How does a binder grip a surface where greasy side chains sit among negative charges? That is the problem posed by this site on a Clp R domain-containing protein from the FCB group of bacteria. Its helices offer leucine, valine and phenylalanine to pack against, but nearby acidic groups and exposed backbone need either water or a polar partner.

The target sequence is: MSLSEKSKALKGVAVAEARRLGHRYVGTEHLLLAVCLADDTRVRNALLSLDLDPDDLRSQVDAFLISSTKLESNEVIPVSPRALKALDNAALEAEEADAGKAEPEHVLLALMQDGEGVASRVLEVFGIDYASIRTALRGSG

The starting binder is a nanobody: DVQLVESGGGLVQPGGSLRLSCAASESISSIRSLAWYRQGPGEQRELVAVILLDGRTYYADSVKGRFTISRDNAKNMVYLLMSNLRPEDTAVYYCNRPARRPWGQGTQVTVSS

A model of the two together, with the target as the first chain:
Amino acid sequence: MSLSEKSKALKGVAVAEARRLGHRYVGTEHLLLAVCLADDTRVRNALLSLDLDPDDLRSQVDAFLISSTKLESNEVIPVSPRALKALDNAALEAEEADAGKAEPEHVLLALMQDGEGVASRVLEVFGIDYASIRTALRGSG
Amino acid sequence: DVQLVESGGGLVQPGGSLRLSCAASESISSIRSLAWYRQGPGEQRELVAVILLDGRTYYADSVKGRFTISRDNAKNMVYLLMSNLRPEDTAVYYCNRPARRPWGQGTQVTVSS
């Protein structure tokens, strides 16, 4: 598993988001929130090319998730098998693109490729699929 | 830029029905997702209903079973049929593509006896 420092930081952000929302494991939805919060230039430009406002997207993804009492800072929040697989697939996306370590755009692609995860189903509501993101990332200035 | 203009709001009694309309300035037949939002006094704007190009729909829990979103691609229209209205449904209703700007002026719905 070969993740860039920016992509490694996404796990920490996803844990923080799961804790904030009172969720006892990190799912693909928390990785998605982390990608939005990272405000990575390539991801931002891709979303803008699809006429998506990145700040509004983050807010609406957050609103789709049920929240409860924030978890204590000392609670360990494990990453779910599906989210771990998404991170592994992000490394594969980077390798197939001859890009070296996985960057946030590869994490986003992996989240969409799964098709069955919460992240992909939430993005479907916004009219976004794997093909549209992949095209936007490759053709976006 | 597609422009979306809301209409059909008004004053209605609790338990009543109302149909909101959203007219698009351009064809919507390739727009994958269209939605209705609402914003009550002093509240944040919230997602009410979504309709995808393939016909799938999603609804906020507060309106499930009472509201129906539909789209007519031939007429470039999106609709929200609201039934069994409650005072808490009072809001300005907006039509938009999810997570996109700008927002239209909206249409006021007031549920009051």

Residues are numbered sequentially along each chain, not by an antibody scheme. Every structure here is predicted, and every binding outcome is inferred from those predictions rather than measured.

At the start, the binder's CDR3 loop meets target D51, D53 and D56 with arginines, CDR2 rests on target E124 and V125, and CDR1 hydrogen-bonds to the neighboring backbone. Each trial edits the best design so far, called the reference, which is initially this nanobody.

What does R to H at position 32 do? It is expected to make little difference, so the reference stays. In CDR1, R32 hydrogen-bonds to the backbone of target G127 and forms a salt bridge with target D129. Histidine instead leans on target E124, and binder R100 loses a hydrogen bond to target L50, suggesting that these polar links are dispensable.

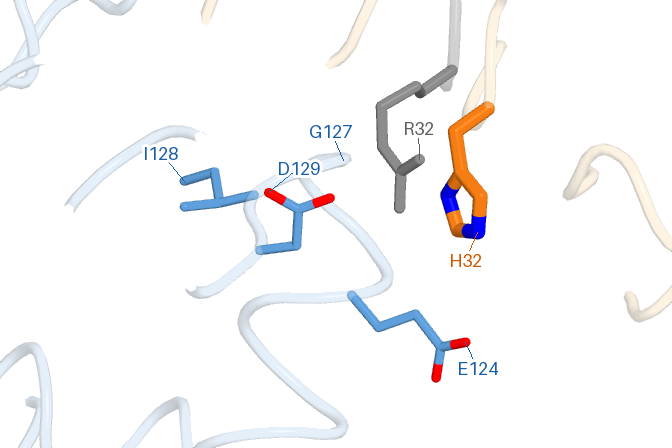
R to H at position 32, with the old side chain gray, the new one orange, and target E124, G127 and D129 blue. Here and below, any dashes link polar atoms that lie close in one sampled model; the discussion ignores those that don't recur across predictions.

What about R to K at position 32, S to R at 33 and L to G at 52? Together they are expected to hurt badly. Binder S33 normally hydrogen-bonds to the backbone of target V125, while binder L52 rests on target E124. The variant cannot be placed reliably, and no one edit can take the blame.

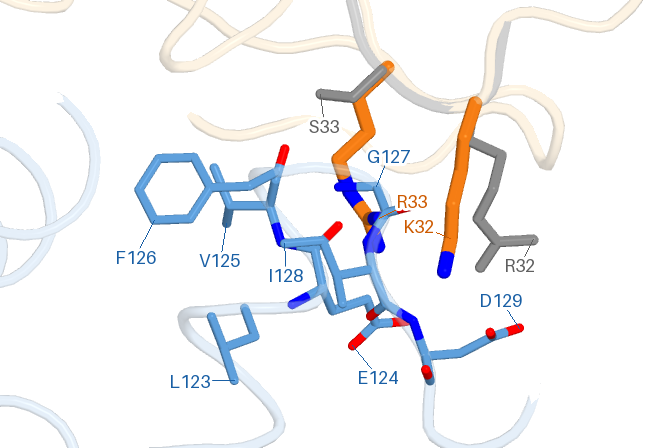
S to R at position 33 and R to K at 32, overlaid on the reference pose near target V125, G127 and D129.

How does L to Y at position 52 fare? This CDR2 edit is expected to hurt a great deal. Leucine's contact with target E124 gives way to an uncertain pose, perhaps because a rigid ring fits this spot poorly.

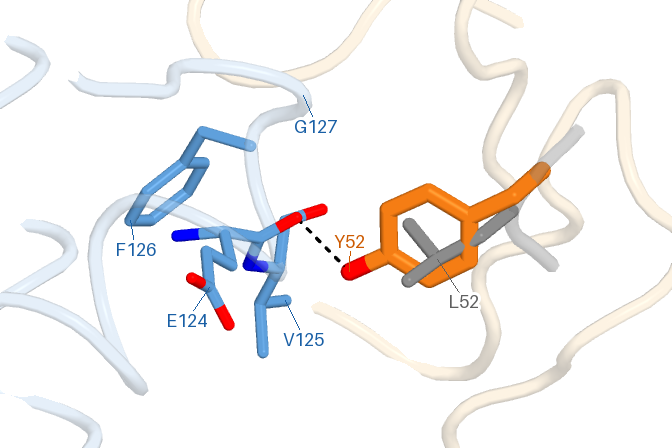
L to Y at position 52, near target E124 and V125.

Does V to L at position 50 matter? Predicted binding is about the same, and the edit is not kept. Both hydrophobic side chains reach from CDR2 to target V125, so the extra carbon finds no new partner.

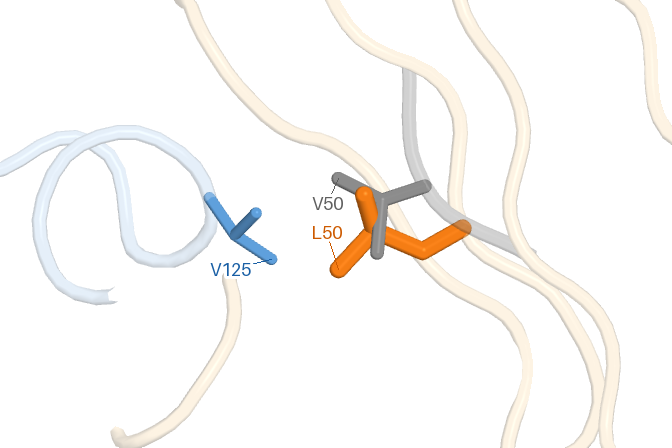
V to L at position 50, beside target V125.

What happens with L to K at position 52? Expect it to hurt severely. Lysine could in principle pair with target E124, which the leucine touches, but no dependable pose emerges. An opposite charge nearby does not guarantee a salt bridge.

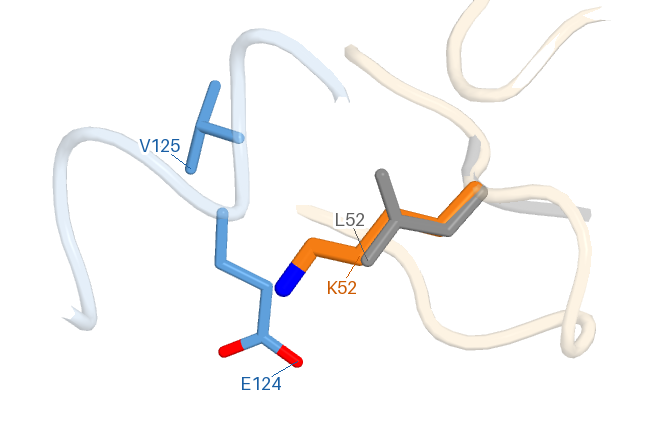
L to K at position 52, overlaid on the reference pose beside target E124 and V125.

And S to F at position 33? It is expected to hurt. Phenylalanine lacks serine's hydroxyl and brings bulk to where CDR1 hydrogen-bonds to the backbone of target V125. Either could matter, but the new pose is too uncertain to tell.

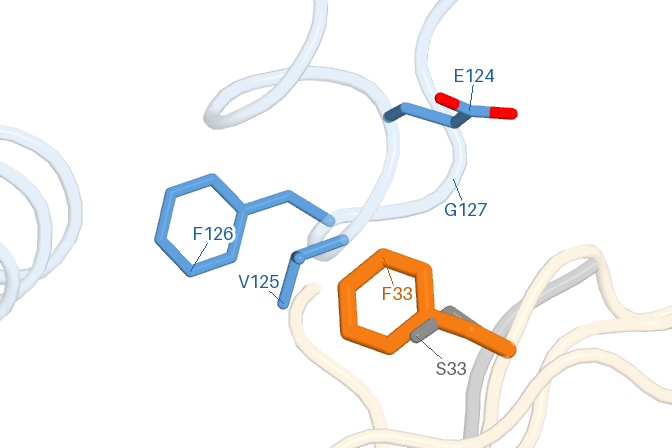
S to F at position 33, overlaid on the reference pose near target V125 and F126.

What comes of A to L at position 99? This edit is also expected to hurt. In CDR3, A99 lies against target D56 and L57 and shares a backbone hydrogen bond with target D53. Leucine may be too long for that space, though its contacts are unresolved.

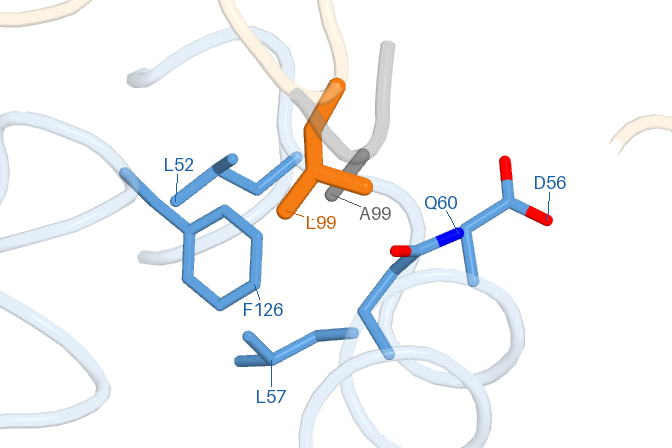
A to L at position 99, among target L52, D56, L57 and F126.

How about L to D at position 52? The prediction is that it hurts. Aspartate puts a negative charge where leucine meets target E124, so repulsion is plausible. With no clear pose, and with tyrosine and lysine also faring poorly, losing leucine's fit is the broader inference.

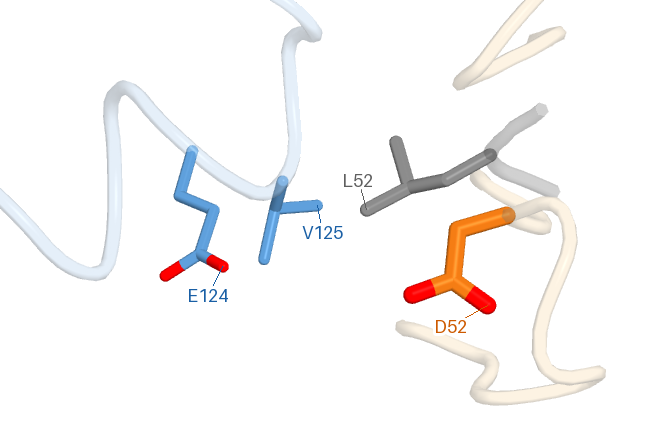
L to D at position 52, beside target E124 and V125.

What if CDR3 takes P to L at position 98, A to Y at 99 and R to T at 100? The set is expected to hurt greatly. Binder P98 touches target F126, and R100 hydrogen-bonds to the backbone of target L50, D51 and F126. Replacing three consecutive contact residues may reshape the loop, whose placement becomes unclear.

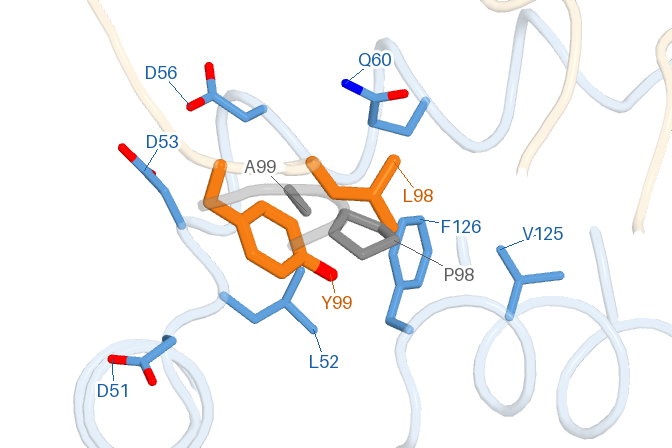
A to Y at position 99 and P to L at 98, near target D53, D56 and F126.

What follows from S to T at position 33, L to V at 52 and R to K at 56? Though conservative, the combination is expected to hurt. The original residues engage target V125 and E124, including a salt bridge from binder R56 to E124. Without a trustworthy pose, the contacts cannot explain the loss.

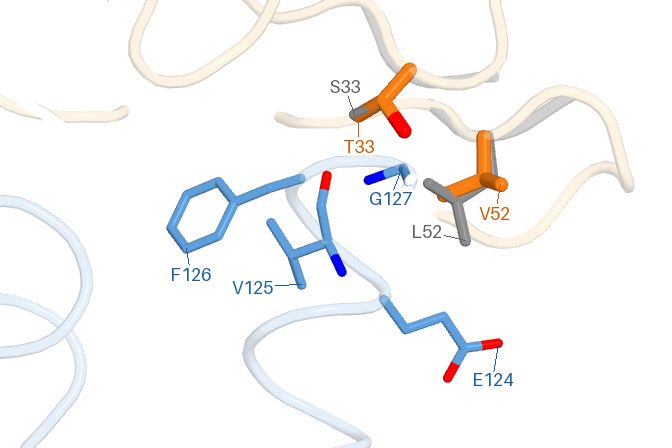
S to T at position 33 and L to V at 52, overlaid on the reference pose near target E124 and V125.

What does R to K at position 100 do? It is expected to hurt. The charge survives, but the pose becomes doubtful. Arginine's flat guanidinium group can donate hydrogen bonds to several backbone carbonyls at once, an arrangement lysine probably cannot copy.

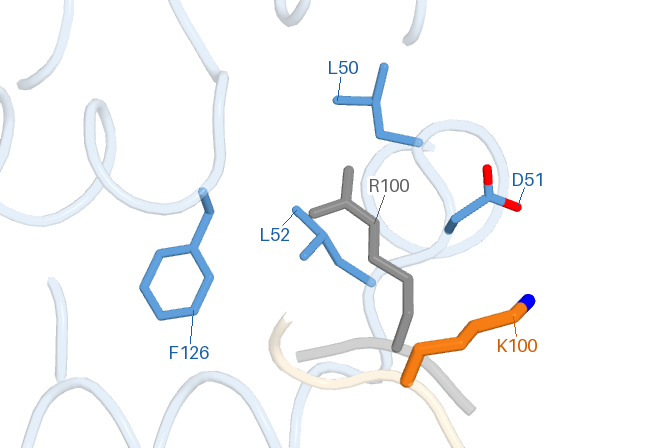
R to K at position 100, near target L50, D51 and F126.

How do V to Y at position 50, R to K at 56 and A to G at 99 fare together? They are expected to hurt. The edits alter the partners of target V125, E124 and L57, respectively, and leave no settled pose. Added bulk in CDR2 or a looser CDR3 could be responsible.

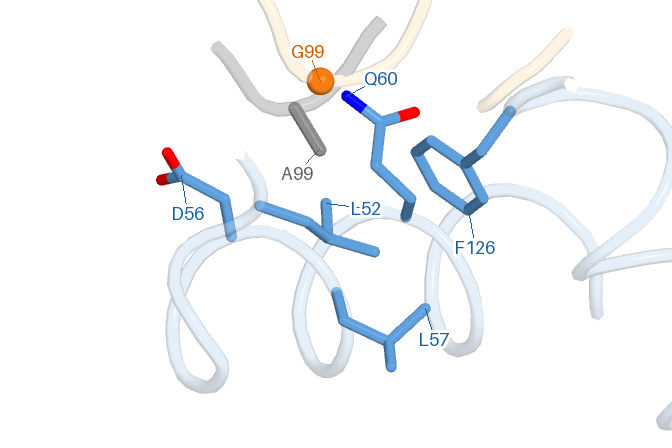
A to G at position 99, near target D56 and L57.

And R to Y at position 100? This too is expected to hurt. Tyrosine has neither arginine's charge nor its several donors for the target backbone, and no convincing replacement contacts appear.

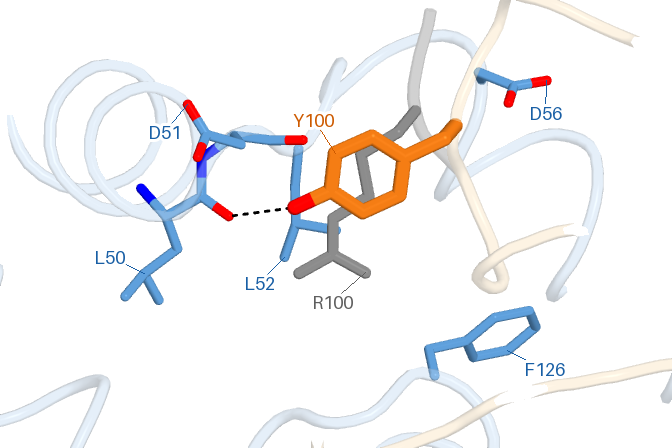
R to Y at position 100, near target L50, D51, L52 and F126.

What about N in that place, through R to N at position 100? It is expected to hurt sharply. Asparagine can donate hydrogen bonds, but is probably too short to reach the backbone that arginine holds. Its own placement is uncertain.

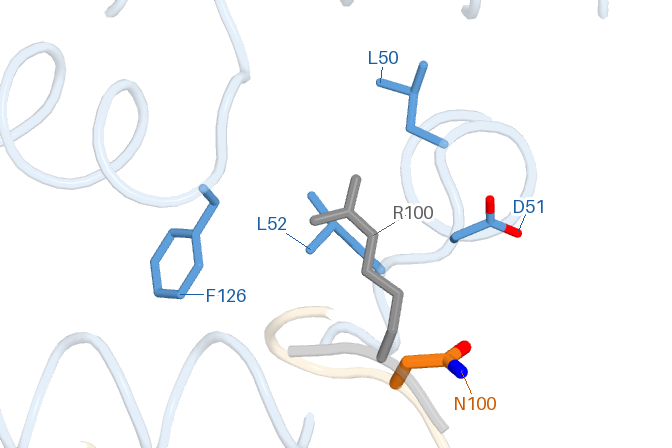
R to N at position 100, near target L50, D51 and F126.

Where do R to N at position 56, P to W at 98 and R to S at 100 lead? Expect them to hurt badly. The side chains meeting target E124, F126 and the loop around D51 all change, and no reliable pose remains. Losing R100 is a likely contributor, given the single edits there.

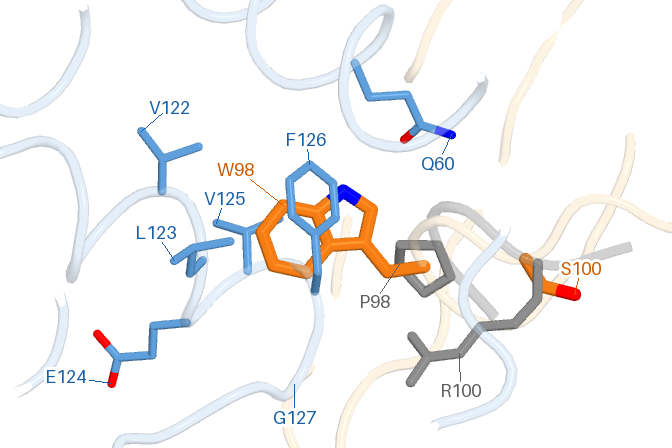
P to W at position 98 and R to S at 100, overlaid on the reference pose near target Q60, V125 and F126.

What is the effect of L to I at position 52, Y to L at 58 and R to S at 100? The trio is expected to hurt substantially, so the starting nanobody is still the reference. Binder Y58 loses the ring that rests on target V125, while two sensitive positions also change. The unresolved pose cannot separate these effects.

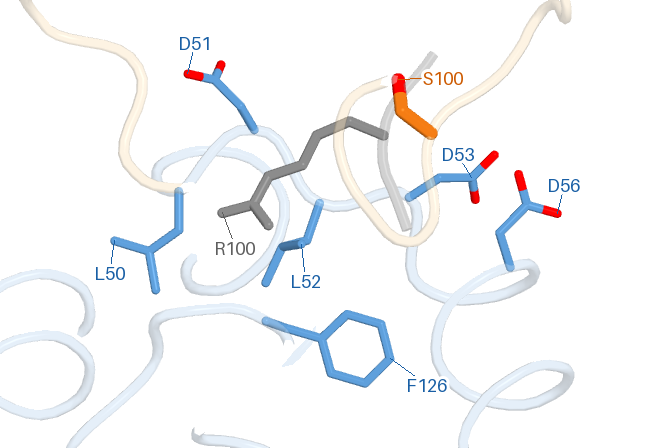
R to S at position 100, near target L50, D51 and F126.

What happens with R to Q at position 32, Y to F at 58 and A to V at 99? They are expected to help greatly, and all three enter the reference. Binder Q32 still touches target G127 but gives up arginine's hydrogen bond and salt bridge, while F58 stays on target V125. Binder V99 keeps the backbone bond to target D53 and the contact with L57, and trades target D56 for the hydrophobic L52 and F126.

Elsewhere, binder R100 gains a hydrogen bond to the backbone of target G127, losing its bond to L50 and its packing against D51. Binder D1 also comes near the like-charged target D51. Compact, branched valine may fill a space that leucine could not, but no variant isolates its contribution.

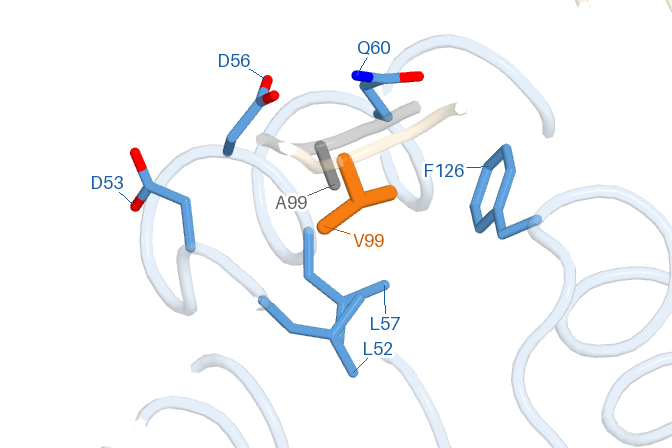
A to V at position 99, among target L52, D53, L57 and F126.

How does V to M at position 50 fare? It is expected to help a great deal, and it joins the reference. Where valine touches target V125, methionine reaches target F64 and F126. Its long, flexible chain probably settles against rings that leucine, tried in the earlier background, did not reach. Binder F58 shifts from target V125 to F64, and V99 adds target Q60 and I128. The predicted gain comes even though binder R56 loses its salt bridge to target E124.

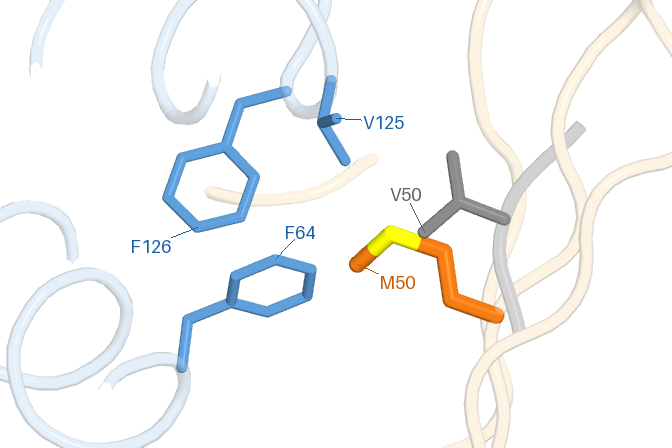
V to M at position 50, near target F64, V125 and F126.

The best design overall carries Q32, M50, F58 and V99, and is predicted to bind far better than the start: DVQLVESGGGLVQPGGSLRLSCAASESISSIQSLAWYRQGPGEQRELVAMILLDGRTFYADSVKGRFTISRDNAKNMVYLLMSNLRPEDTAVYYCNRPVRRPWGQGTQVTVSS

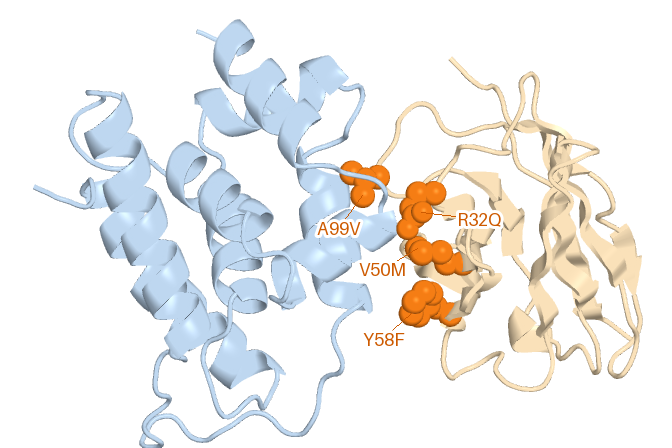
The final complex, with the target pale blue, the binder pale orange and the changed side chains as orange spheres.

The predictions favor a binder with a well-fitted hydrophobic center. That means flexible methionine at position 50 against target F64 and F126, an aromatic ring at 58 beside F64, proline at 98 on F126, and compact valine at 99 among target L52, L57, F126 and I128. Around that center, they favor hydrogen bonds to the target backbone from a small serine at 33 and an arginine at 100, with leucine kept at binder position 52, now against target V125. Binder Y37 and R101 also hydrogen-bond to target Q60 and D51, respectively, though neither is tested by an edit.

The salt bridges from binder positions 32 and 56 appear expendable. What the predictions discourage is replacing R100, even with lysine, putting a charge or a ring at binder position 52, or crowding positions 33 and 99 with large side chains.